A Tutorial on Changing a Nanobody One Step at a Time

The target is an Lrp/AsnC family transcriptional regulator from a Thermoprotei archaeon, possibly only one domain of it: MYSNHVSQNKIIAYILIVVKGGCEYSVLEELRKIEEVKEGFITYGSWDIIVKVETENIERLGFIVTKIRQMQEVERTETLICA
The starting binder is a nanobody, numbered here, like the target, sequentially along the chain shown: EVQLVESGGGLVQPGGSLRLSCAASGRTATSYAMGWFRQAPGKGRELVASIGSSGKYTYYPDSVEGRFTISRDNAKRMVYLQMNSLRAEDTAVYYCAADRGLHYDDEYYYWGQGTQVTVSS

The predicted pose of the binder on its target:
């Protein structure tokens, strides 16, 4: 086994977010202040915002998701972790 | 599967303190992020503290920041909530919750049965 060859250990995830109507821009602006948020877009359809996050590990990702879910205008999130 | 049992609730005067405990059992109990939620009569559940599986990351909403402290002892499979400077608005049933460790969607929590905290003079 190449013991350290898998050490590129960034977790890449996309977080899908529903917000209160009319809050999409302001929520996205706040999300972009999070260092690990690398991209974000307002979307059409069942979800209002998608953000790409890169974190060092799963525990850090969980903390970021917790912060996002506690924003007052955020109603729902779902996290898709990239393989 | 994880099972959660809360303890430590009770009646306390304003300004007082309580420490809640949550015993977690199951094969992977220490691999979960843990949280404390509360629910006052007629209100939804709200998160009051969360802690990552290693204990490195904690989160508190503004309403309890500086007054509540979450901690965990993974060797004992325990999660604690130290509540100081209690106020009447802290009166609620407090629930320990375990997240599956991958995301914090309400649909993926395991819940305890709750412990009543009443802050009254």
């Amino acid at each position: 086994m190449y013991s350290n060859h898998v050490s590129q250990n960034k977790i890449i995830a996309y977080i899908l977010i529903v917000v209160k109507g009319g809050c999409e821009y302001s929520v996205l602006e706040e999300l972009r202040k999070i260092e690990e948020v690398k991209e974000g877009f307002i979307t059409y359809g069942s979800w209002d915002i998608i953000v790409k996050v890169e974190t060092e590990n799963i525990e850090r990702l969980g903390f970021i998701v917790t912060k996002i879910r506690q924003m007052q205008e955020v109603e729902r999130t779902e996290t898709l972790i990239c393989a | 599967e994880v099972q959660l049992v809360e303890s430590g609730g009770g009646l306390v005067q304003p300004g007082g303190s309580l420490r809640l405990s949550c015993a977690a059992s199951g094969r992977t109990a220490t691999s979960y992020a843990m949280g404390w939620f509360r629910q006052a009569p007629g209100k939804g559940r709200e998160l009051v503290a969360s802690i990552g599986s290693s204990g490195k990351y904690t989160y508190y909403p503004d309403s309890v920041e500086g007054r509540f402290t979450i901690s965990r002892d993974n060797a004992k499979r325990m999660v604690y909530l130290q509540m100081n400077s209690l106020r009447a608005e802290d009166t609620a049933v407090y629930y320990c919750a375990a997240d599956r460790g991958l995301h914090y969607d309400d649909e993926y929590y395991y819940w305890g049965q709750g412990t009543q905290v009443t802050v009254s003079s």

Every structure and every verdict on binding below came from a structure prediction model's calculations; nothing was measured in a laboratory.

The first mutant carried one substitution, T58P, in CDR2, the second of the nanobody's three binding loops. It was predicted to bind better than the incumbent, the name used here for the best design so far, which at this point was the starting design. The contacts do not show why. T58 made only slight contact with the target's F63, and P58 did no more. Proline is stiffer than threonine, so it may have helped hold the loop in a suitable shape, but that is a guess. P58 was carried forward in the new incumbent.

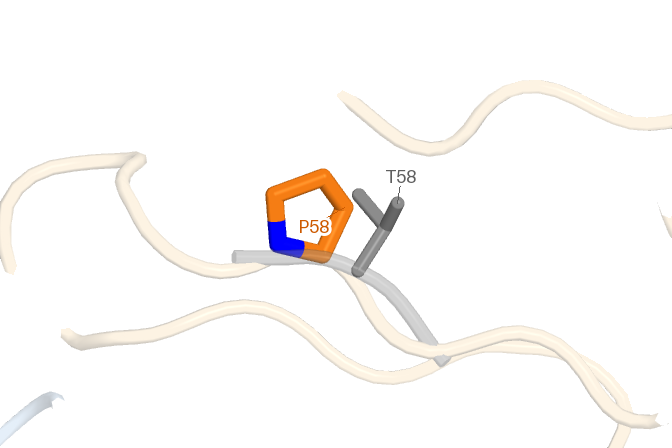
T58P in close-up, with the old side chain in gray and the new one in orange; no target residue, which would be blue, is close enough to be drawn. Throughout, dashed lines are the polar contacts of just the one model drawn; the text goes by what most predictions agree on, which may be fewer bonds.

The second mutant combined G52N and Y57I in CDR2 with E107G in CDR3, the third binding loop. It was predicted to bind much worse than the incumbent. Before the change, the binder's Y57 hydrogen-bonded to the target's N57 and lay against E59, R60 and F63, while G52 and E107 only grazed the target's E59 and R69. The model could not place the mutant with confidence, so its new contacts cannot be read. Isoleucine's side chain cannot form a hydrogen bond, which may be part of the loss, though three substitutions arrived together and none can be blamed alone. The incumbent stayed as it was.

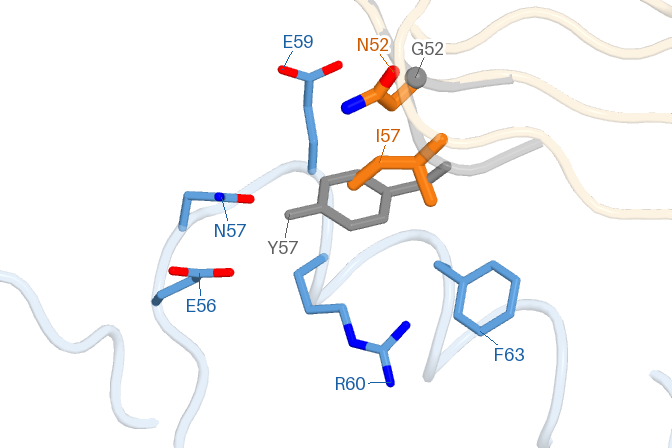
Y57I and G52N, laid onto the earlier design's pose, with the target's E56, N57, E59, R60 and F63.

The third mutant brought together S50A, G52P and Y59I, all in CDR2. Compared with the incumbent, it was predicted to bind much worse. The binder's Y59 had covered a patch made by the target's F63, T66, K67 and Q70. S50 lightly touched T66, and G52 lightly touched E59. No reliable placement emerged for the mutant. Isoleucine has no aromatic ring, so it may have covered that patch less well, but the other two substitutions could also have contributed. The incumbent kept S50, G52 and Y59.

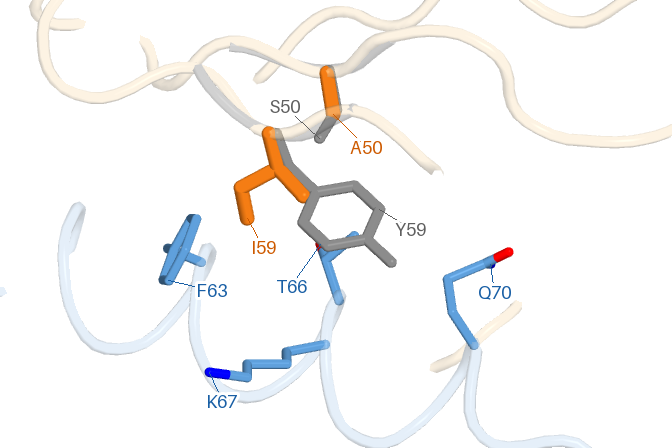
Y59I and S50A, laid onto the earlier design's pose, with the target's F63, T66, K67 and Q70.

The fourth mutant carried S50Y, S53G and K56E, again all in CDR2. It, too, was predicted to bind much worse than the incumbent. In the incumbent, the backbone of S53 hydrogen-bonded to the target's E59, K56 sat near that same E59, and S50 brushed T66. What replaced these contacts is unknown, because the mutant's pose was uncertain. One likely problem is charge: K56E put a negative side chain where a positive one had been, close to a negative target residue. The trial does not separate that effect from the other two substitutions. Nothing was carried forward.

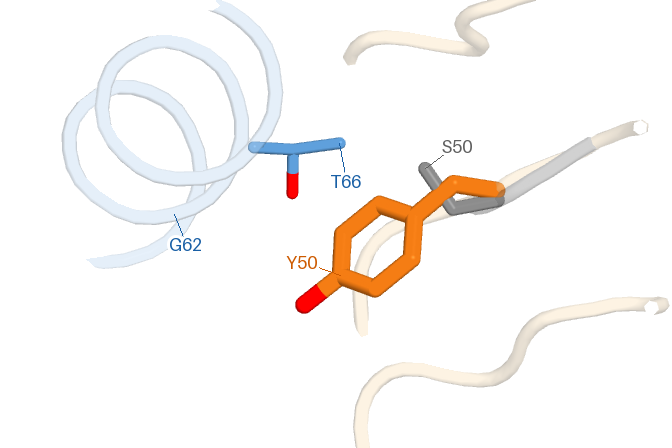
S50Y, laid onto the earlier design's pose, with the target's G62 and T66.

The fifth mutant paired K56E in CDR2 with H103N and E107D in CDR3. The prediction was again for much worse binding than the incumbent's. H103 had rested against the target's R69, E107 had touched R69 lightly, and K56 had been close to E59. The model gave no dependable view of the mutant's own contacts. K56E again set like charges near each other, and this may have hurt, but H103N and E107D were present as well. The incumbent remained in place.

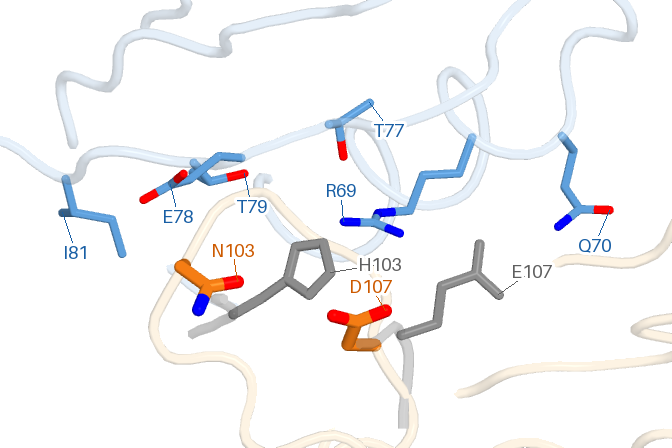
H103N and E107D, laid onto the earlier design's pose, with the target's R69, Q70, T77, E78, T79 and I81.

The sixth mutant carried a single substitution, Y59F, in CDR2. It was predicted to bind about as well as the incumbent. The contacts agree with that: Y59 lay against the target's F63, T66, K67 and Q70, and F59 lay against the same four residues. The two side chains share an aromatic ring and differ by one hydroxyl group, which had no hydrogen bond to the target in the incumbent's model. The ring therefore seems to matter more here than the hydroxyl. With no gain predicted, the incumbent kept Y59.

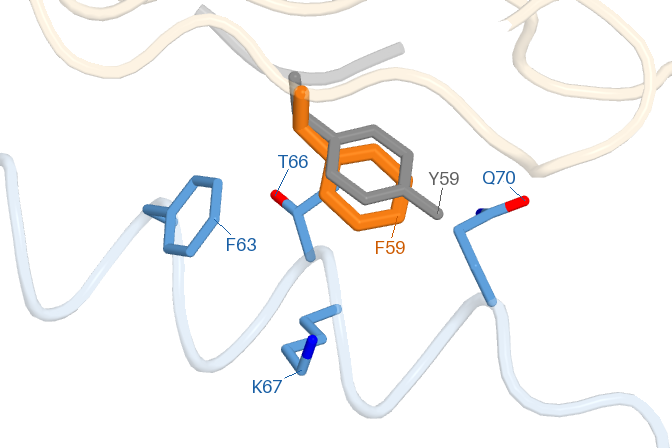
Y59F in close-up, with the target's F63, T66, K67 and Q70.

The seventh mutant combined Y59F in CDR2 with L102P and E107D in CDR3. It was predicted to bind better than the incumbent. F59 kept the contacts of Y59. At position 102, leucine had touched only the target's I81, whereas proline reached I58, L61, T79 and I81. At position 107, glutamate had barely met R69, whereas aspartate formed a salt bridge with it, a pairing of opposite charges. Since Y59F alone had made no real difference, the gain probably involved L102P, E107D or both, but the trial cannot divide it between them. The new incumbent carried F59, P102 and D107 along with P58.

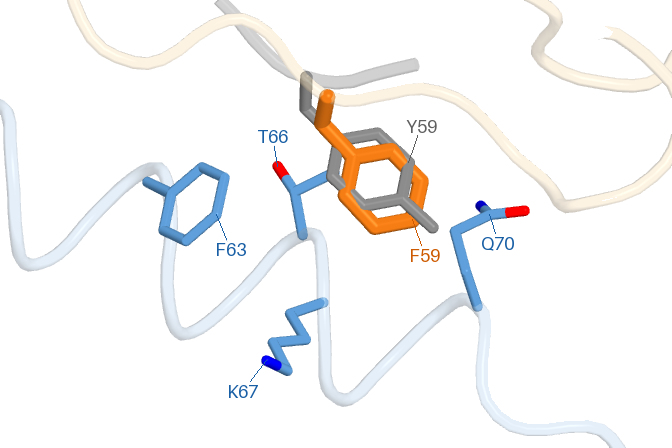
Y59F in close-up, with the target's F63, T66, K67 and Q70.

The eighth mutant carried S50L alone, in CDR2. Against the incumbent, it was predicted to bind much worse. S50 had made only a slight contact with the target's T66, so little direct contact was at stake. The mutant had no trustworthy pose to show what L50 did instead. Leucine is considerably larger than serine, and a plausible inference is that the extra bulk did not fit. Because this was the only substitution, the predicted loss belongs to it. The incumbent kept S50.

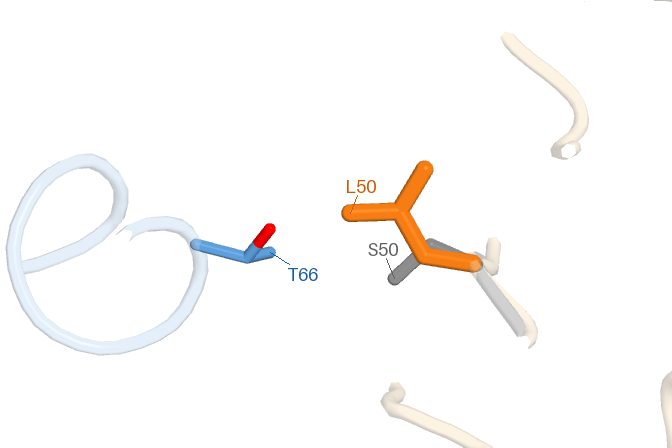
S50L, laid onto the earlier design's pose, with the target's T66.

The ninth mutant changed three neighbors in CDR2: Y57N, P58F and F59I. It was predicted to bind much worse than the incumbent. Y57 had hydrogen-bonded to the target's E56 and lain against E59, R60 and F63. F59 had covered F63, T66, K67 and Q70, and P58 had grazed F63. The replacement contacts could not be modelled reliably. The mutant lost the aromatic rings at both 57 and 59, a likely source of trouble, although P58F may have added to it. The incumbent was unchanged.

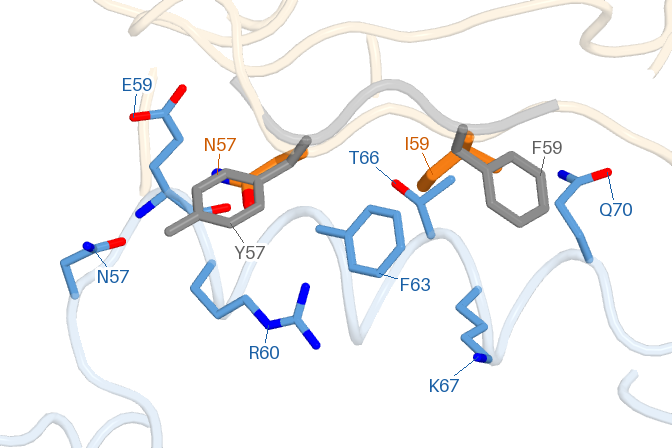
Y57N and F59I, laid onto the earlier design's pose, with the target's N57, E59, R60, F63, T66, K67 and Q70.

The tenth mutant carried only K56D, in CDR2. It was predicted to bind much worse than the incumbent. K56 touched the target's E59 only lightly, and the mutant's pose was too uncertain to reveal any new contact. Aspartate reverses the charge at this position, so repulsion from the negative E59 is a reasonable explanation. Here the charge reversal stood alone, which strengthens the suspicion raised by the two mutants with K56E. The incumbent held on to K56.

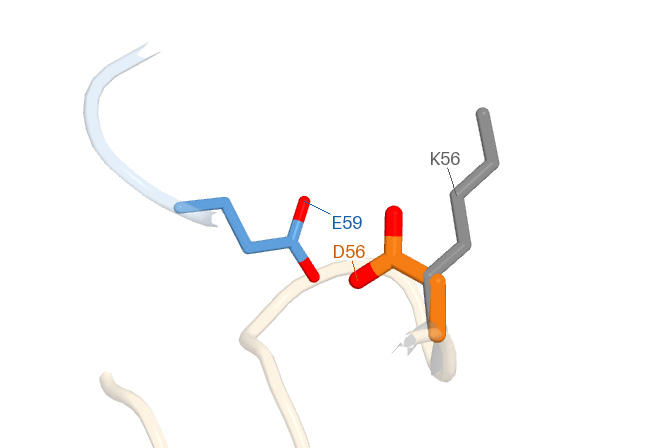
K56D, laid onto the earlier design's pose, with the target's E59.

The eleventh mutant carried S50Y alone, in CDR2. It was predicted to bind worse than the incumbent, though the drop was smaller than for S50L. The binder settled in a different pose. Where S50 had lightly touched the target's T66, Y50 lay against G62 and F63. More contact at this one position did not bring better predicted binding. Tyrosine is far bulkier than serine, and making room for it may have forced the shift. S50 stayed in the incumbent.

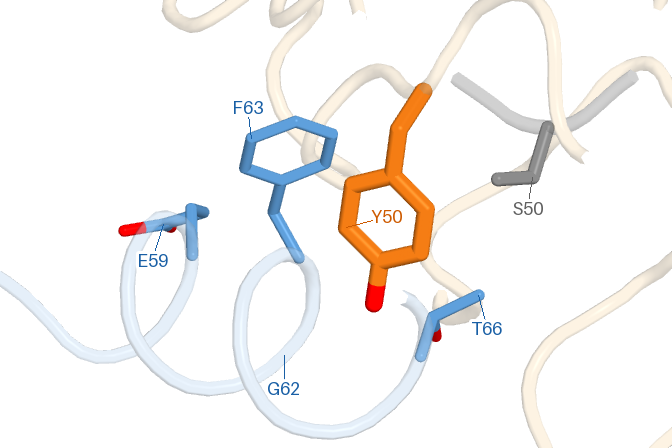
S50Y in close-up, with the target's E59, G62, F63 and T66.

The twelfth mutant combined S54G, Y57R and F59L, all in CDR2. Its predicted binding was much worse than the incumbent's. S54 had hydrogen-bonded to the target's E59 through both its backbone and its side chain. Y57 had hydrogen-bonded to E56 and lain against E59, R60 and F63, and F59 had covered F63, T66, K67 and Q70. The mutant could not be placed with any assurance. Glycine has no side chain with which to replace the serine's hydrogen bond, one probable cost among several. The trial does not rank the three substitutions, and none was kept.

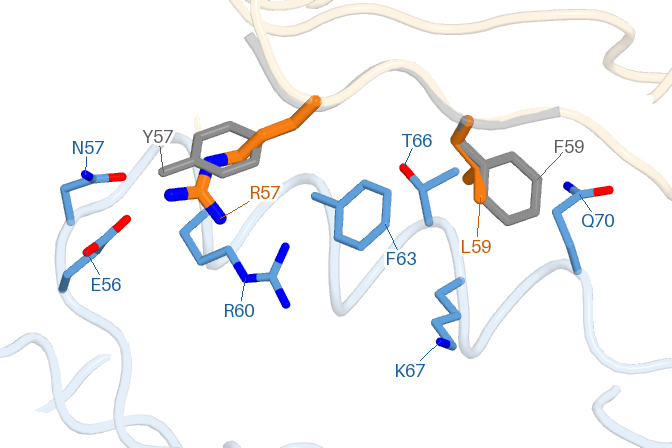
Y57R and F59L, laid onto the earlier design's pose, with the target's E56, N57, R60, F63, T66, K67 and Q70.

The thirteenth mutant carried Y57E by itself, in CDR2. It was predicted to bind much worse than the incumbent. Y57 had hydrogen-bonded to the target's E56 and rested on E59, R60 and F63. No firm pose was available for E57. The substitution put a negative charge beside two negative target residues, E56 and E59, and repulsion there is a likely reason for the loss. As the only change, Y57E accounts for the whole predicted drop. The incumbent kept Y57.

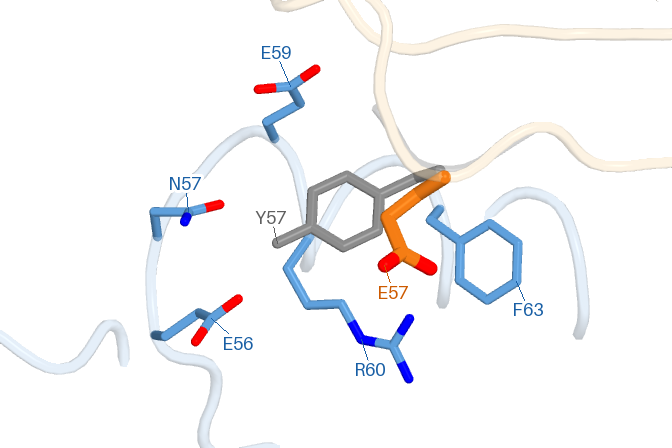
Y57E, laid onto the earlier design's pose, with the target's E56, N57, E59, R60 and F63.

The fourteenth mutant carried S53G, S54A and P58V, all in CDR2. It was predicted to bind much worse than the incumbent, and in a different pose. Both serines had hydrogen-bonded to the target's E59, S53 through its backbone and S54 through backbone and side chain. In the new pose, G53 formed a backbone-to-backbone hydrogen bond with Q70, A54 rested on Q72, and V58 had no lasting contact. Alanine's side chain cannot form the hydrogen bond that serine's had made, which may have loosened the hold on E59. The three effects remain tangled, and the incumbent stayed.

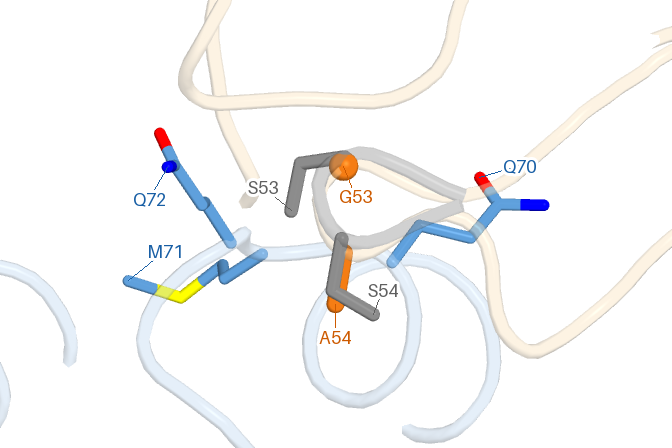
S54A and S53G, with the old binder laid onto the new pose and the target's Q70, M71 and Q72.

The fifteenth mutant paired G52A and Y57S in CDR2 with H103Y in CDR3. It was predicted to bind much worse than the incumbent, again in a different pose. G52 had grazed the target's E59, and Y57 had contacted E56, E59, R60 and F63; A52 and S57 held no steady contact at all. Y103, by contrast, gained plenty. H103 had rested on I81, while Y103 lay against E30, I34 and K67, hydrogen-bonded to E30, and reached R60 through its backbone. Serine is small and has no ring, so losing Y57 may have cost more than Y103 returned, though the trial cannot prove it. The incumbent was left alone.

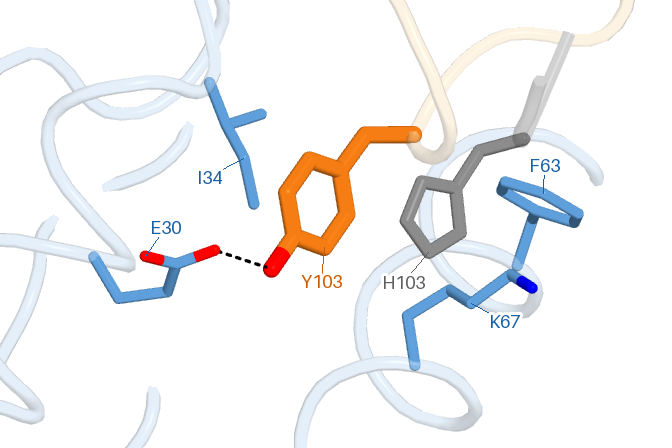
H103Y, with the old binder laid onto the new pose and the target's E30, I34, F63 and K67.

The sixteenth mutant carried K56Y and Y57W in CDR2 and P102N in CDR3. Relative to the incumbent, it was predicted to bind much worse. K56 had lightly touched the target's E59, Y57 had hydrogen-bonded to E56 and covered E59, R60 and F63, and P102 had lain against I58, L61, T79 and I81. The model was too unsure of the mutant to show what followed. Asparagine is polar and probably suits the largely greasy surface around I58, L61 and I81 less well than proline does. Whether that outweighed the two CDR2 substitutions is unknown. All three were dropped.

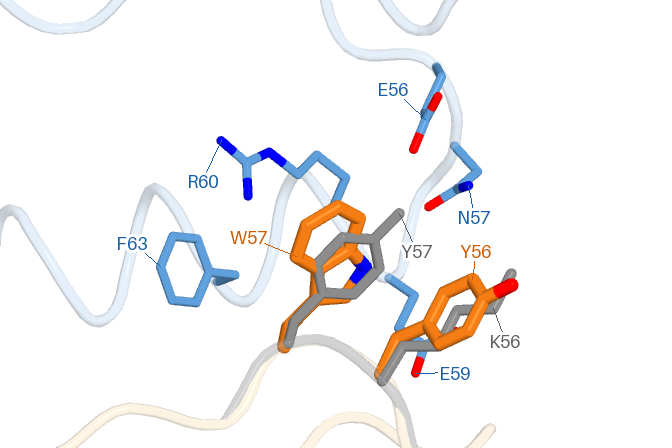
Y57W and K56Y, laid onto the earlier design's pose, with the target's E56, N57, E59, R60 and F63.

The seventeenth mutant carried S54Y alone, in CDR2. It was predicted to bind much worse than the incumbent. S54 had hydrogen-bonded to the target's E59 through its backbone and its side chain, and the uncertain pose of the mutant does not show whether either bond survived. Tyrosine also has a hydroxyl group but is much larger, so size is the likelier problem. With no other substitution present, the predicted loss can be assigned to this one. The incumbent kept S54.

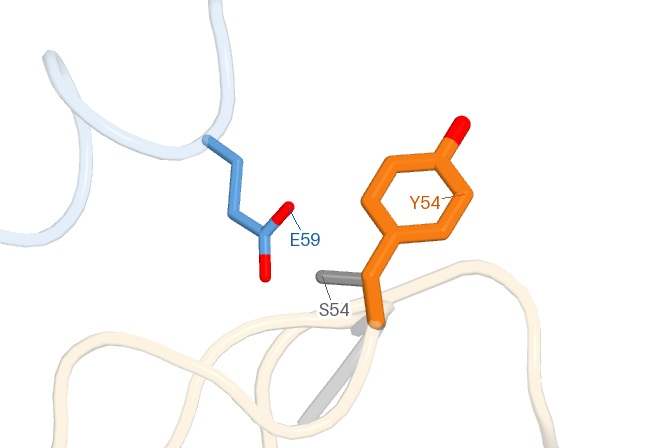
S54Y, laid onto the earlier design's pose, with the target's E59.

The eighteenth mutant combined D99T, D106F and Y109D, all in CDR3. It was predicted to bind better than the incumbent. Neither position 99 nor position 109 had steady contact with the target before or after. D106 had none in the incumbent either, but F106 lay against the target's L61, G62, V65 and T79. The neighboring D105, itself unchanged, gained a salt bridge and a backbone hydrogen bond to R69, and its side chain hydrogen-bonded to the backbone of T79. P102 gave up its contacts with L61 and T79. A greasy aromatic ring suits a surface containing L61 and V65, so D106F is the most visible candidate for the gain, but no mutant tested it alone. All three substitutions joined the incumbent.

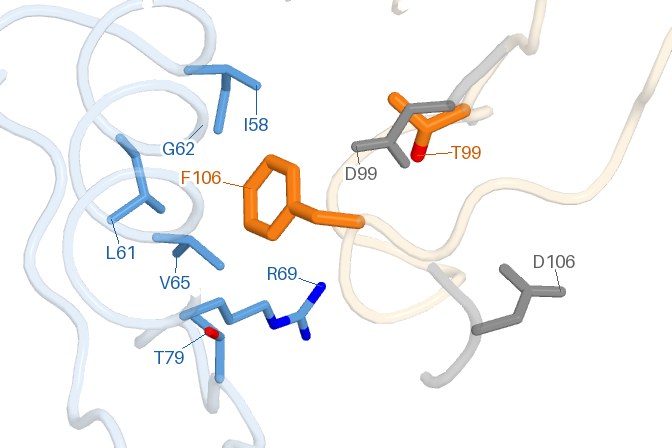
D106F and D99T, with the old binder laid onto the new pose and the target's I58, L61, G62, V65, R69 and T79.

The nineteenth mutant carried S50Q in CDR2 with P102F and F106L in CDR3. It was predicted to bind much worse than the incumbent. Q50 gained a hydrogen bond to the target's T66 and lay against it, and D105 gained a hydrogen bond to T79. The losses were broader. F102 only grazed I81, where P102 had rested on I58 and I81; L106 lost the steady contacts of F106; and the salt bridges from D105 and D107 to R69 both disappeared. Leucine is smaller than phenylalanine and has no ring, which may explain the lost contact at 106. The overall drop still belongs to the three substitutions together, and the incumbent stood.

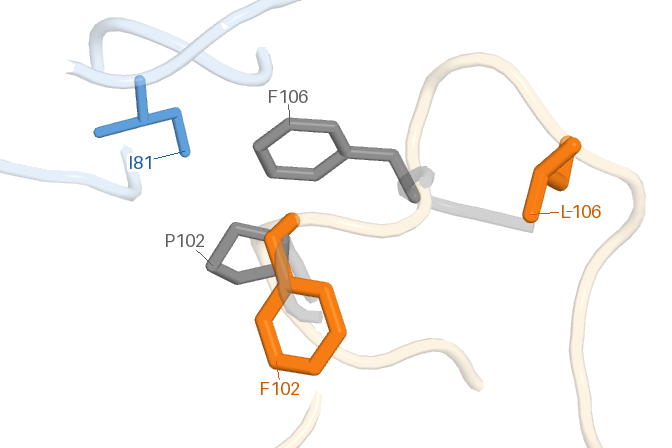
F106L and P102F, with the old binder laid onto the new pose and the target's I81.

The best design overall was therefore the eighteenth mutant, which differs from the starting nanobody by T58P, Y59F, D99T, L102P, D106F, E107D and Y109D. It was predicted to bind much better than the starting design, with moderate confidence in the modelled interface: EVQLVESGGGLVQPGGSLRLSCAASGRTATSYAMGWFRQAPGKGRELVASIGSSGKYPFYPDSVEGRFTISRDNAKRMVYLQMNSLRAEDTAVYYCAATRGPHYDFDYDYWGQGTQVTVSS

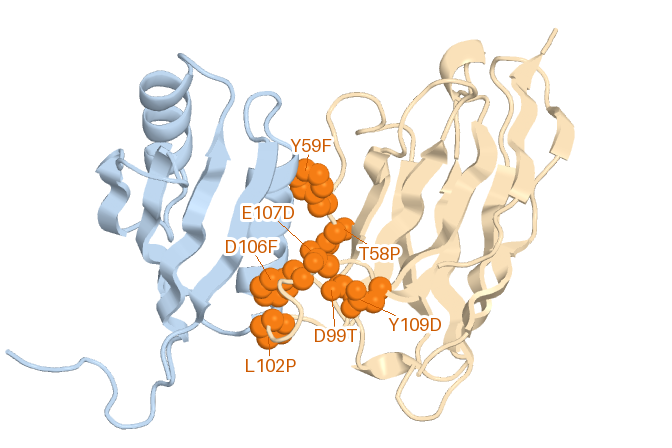
The whole final complex, with the target in pale blue, the binder in pale orange, and the side chains that differ from the start as orange spheres.

What does this target want from a binder? In CDR2, the predictions favor an aromatic side chain at 59, where tyrosine and phenylalanine did equally well against F63, T66, K67 and Q70; isoleucine and leucine appeared only in losing combinations. They favor tyrosine at 57, beside E56, E59, R60 and F63. Glutamate failed there on its own, and every other replacement failed in company. Small serines suit 50 and 54. Bulkier side chains at either position lowered predicted binding when tested alone, and S54 also hydrogen-bonds to E59. S53 adds a backbone hydrogen bond to E59, but it was only ever changed alongside other residues. Lysine is the safe choice at 56, since the lone switch to aspartate was costly. Proline at 58 helped, for reasons the contacts leave open.

In CDR3, the predictions favor compact, greasy proline at 102, against I58 and I81, and phenylalanine at 106, against L61, G62, V65 and T79. They also favor negative aspartates at 105 and 107, where both can pair with the positive R69. The support for 102, 106 and 107 comes from grouped substitutions, and D105 was never changed, so these are good leads rather than settled rules. The same caution covers D99T and Y109D, which made no steady contact.

The main things to avoid are added negative charge near the target's E56 and E59, and extra bulk at 50 or 54. New contacts at one position are also a poor guide by themselves: Y50, Y103 and Q50 all gained some, yet each belonged to a mutant predicted to bind worse.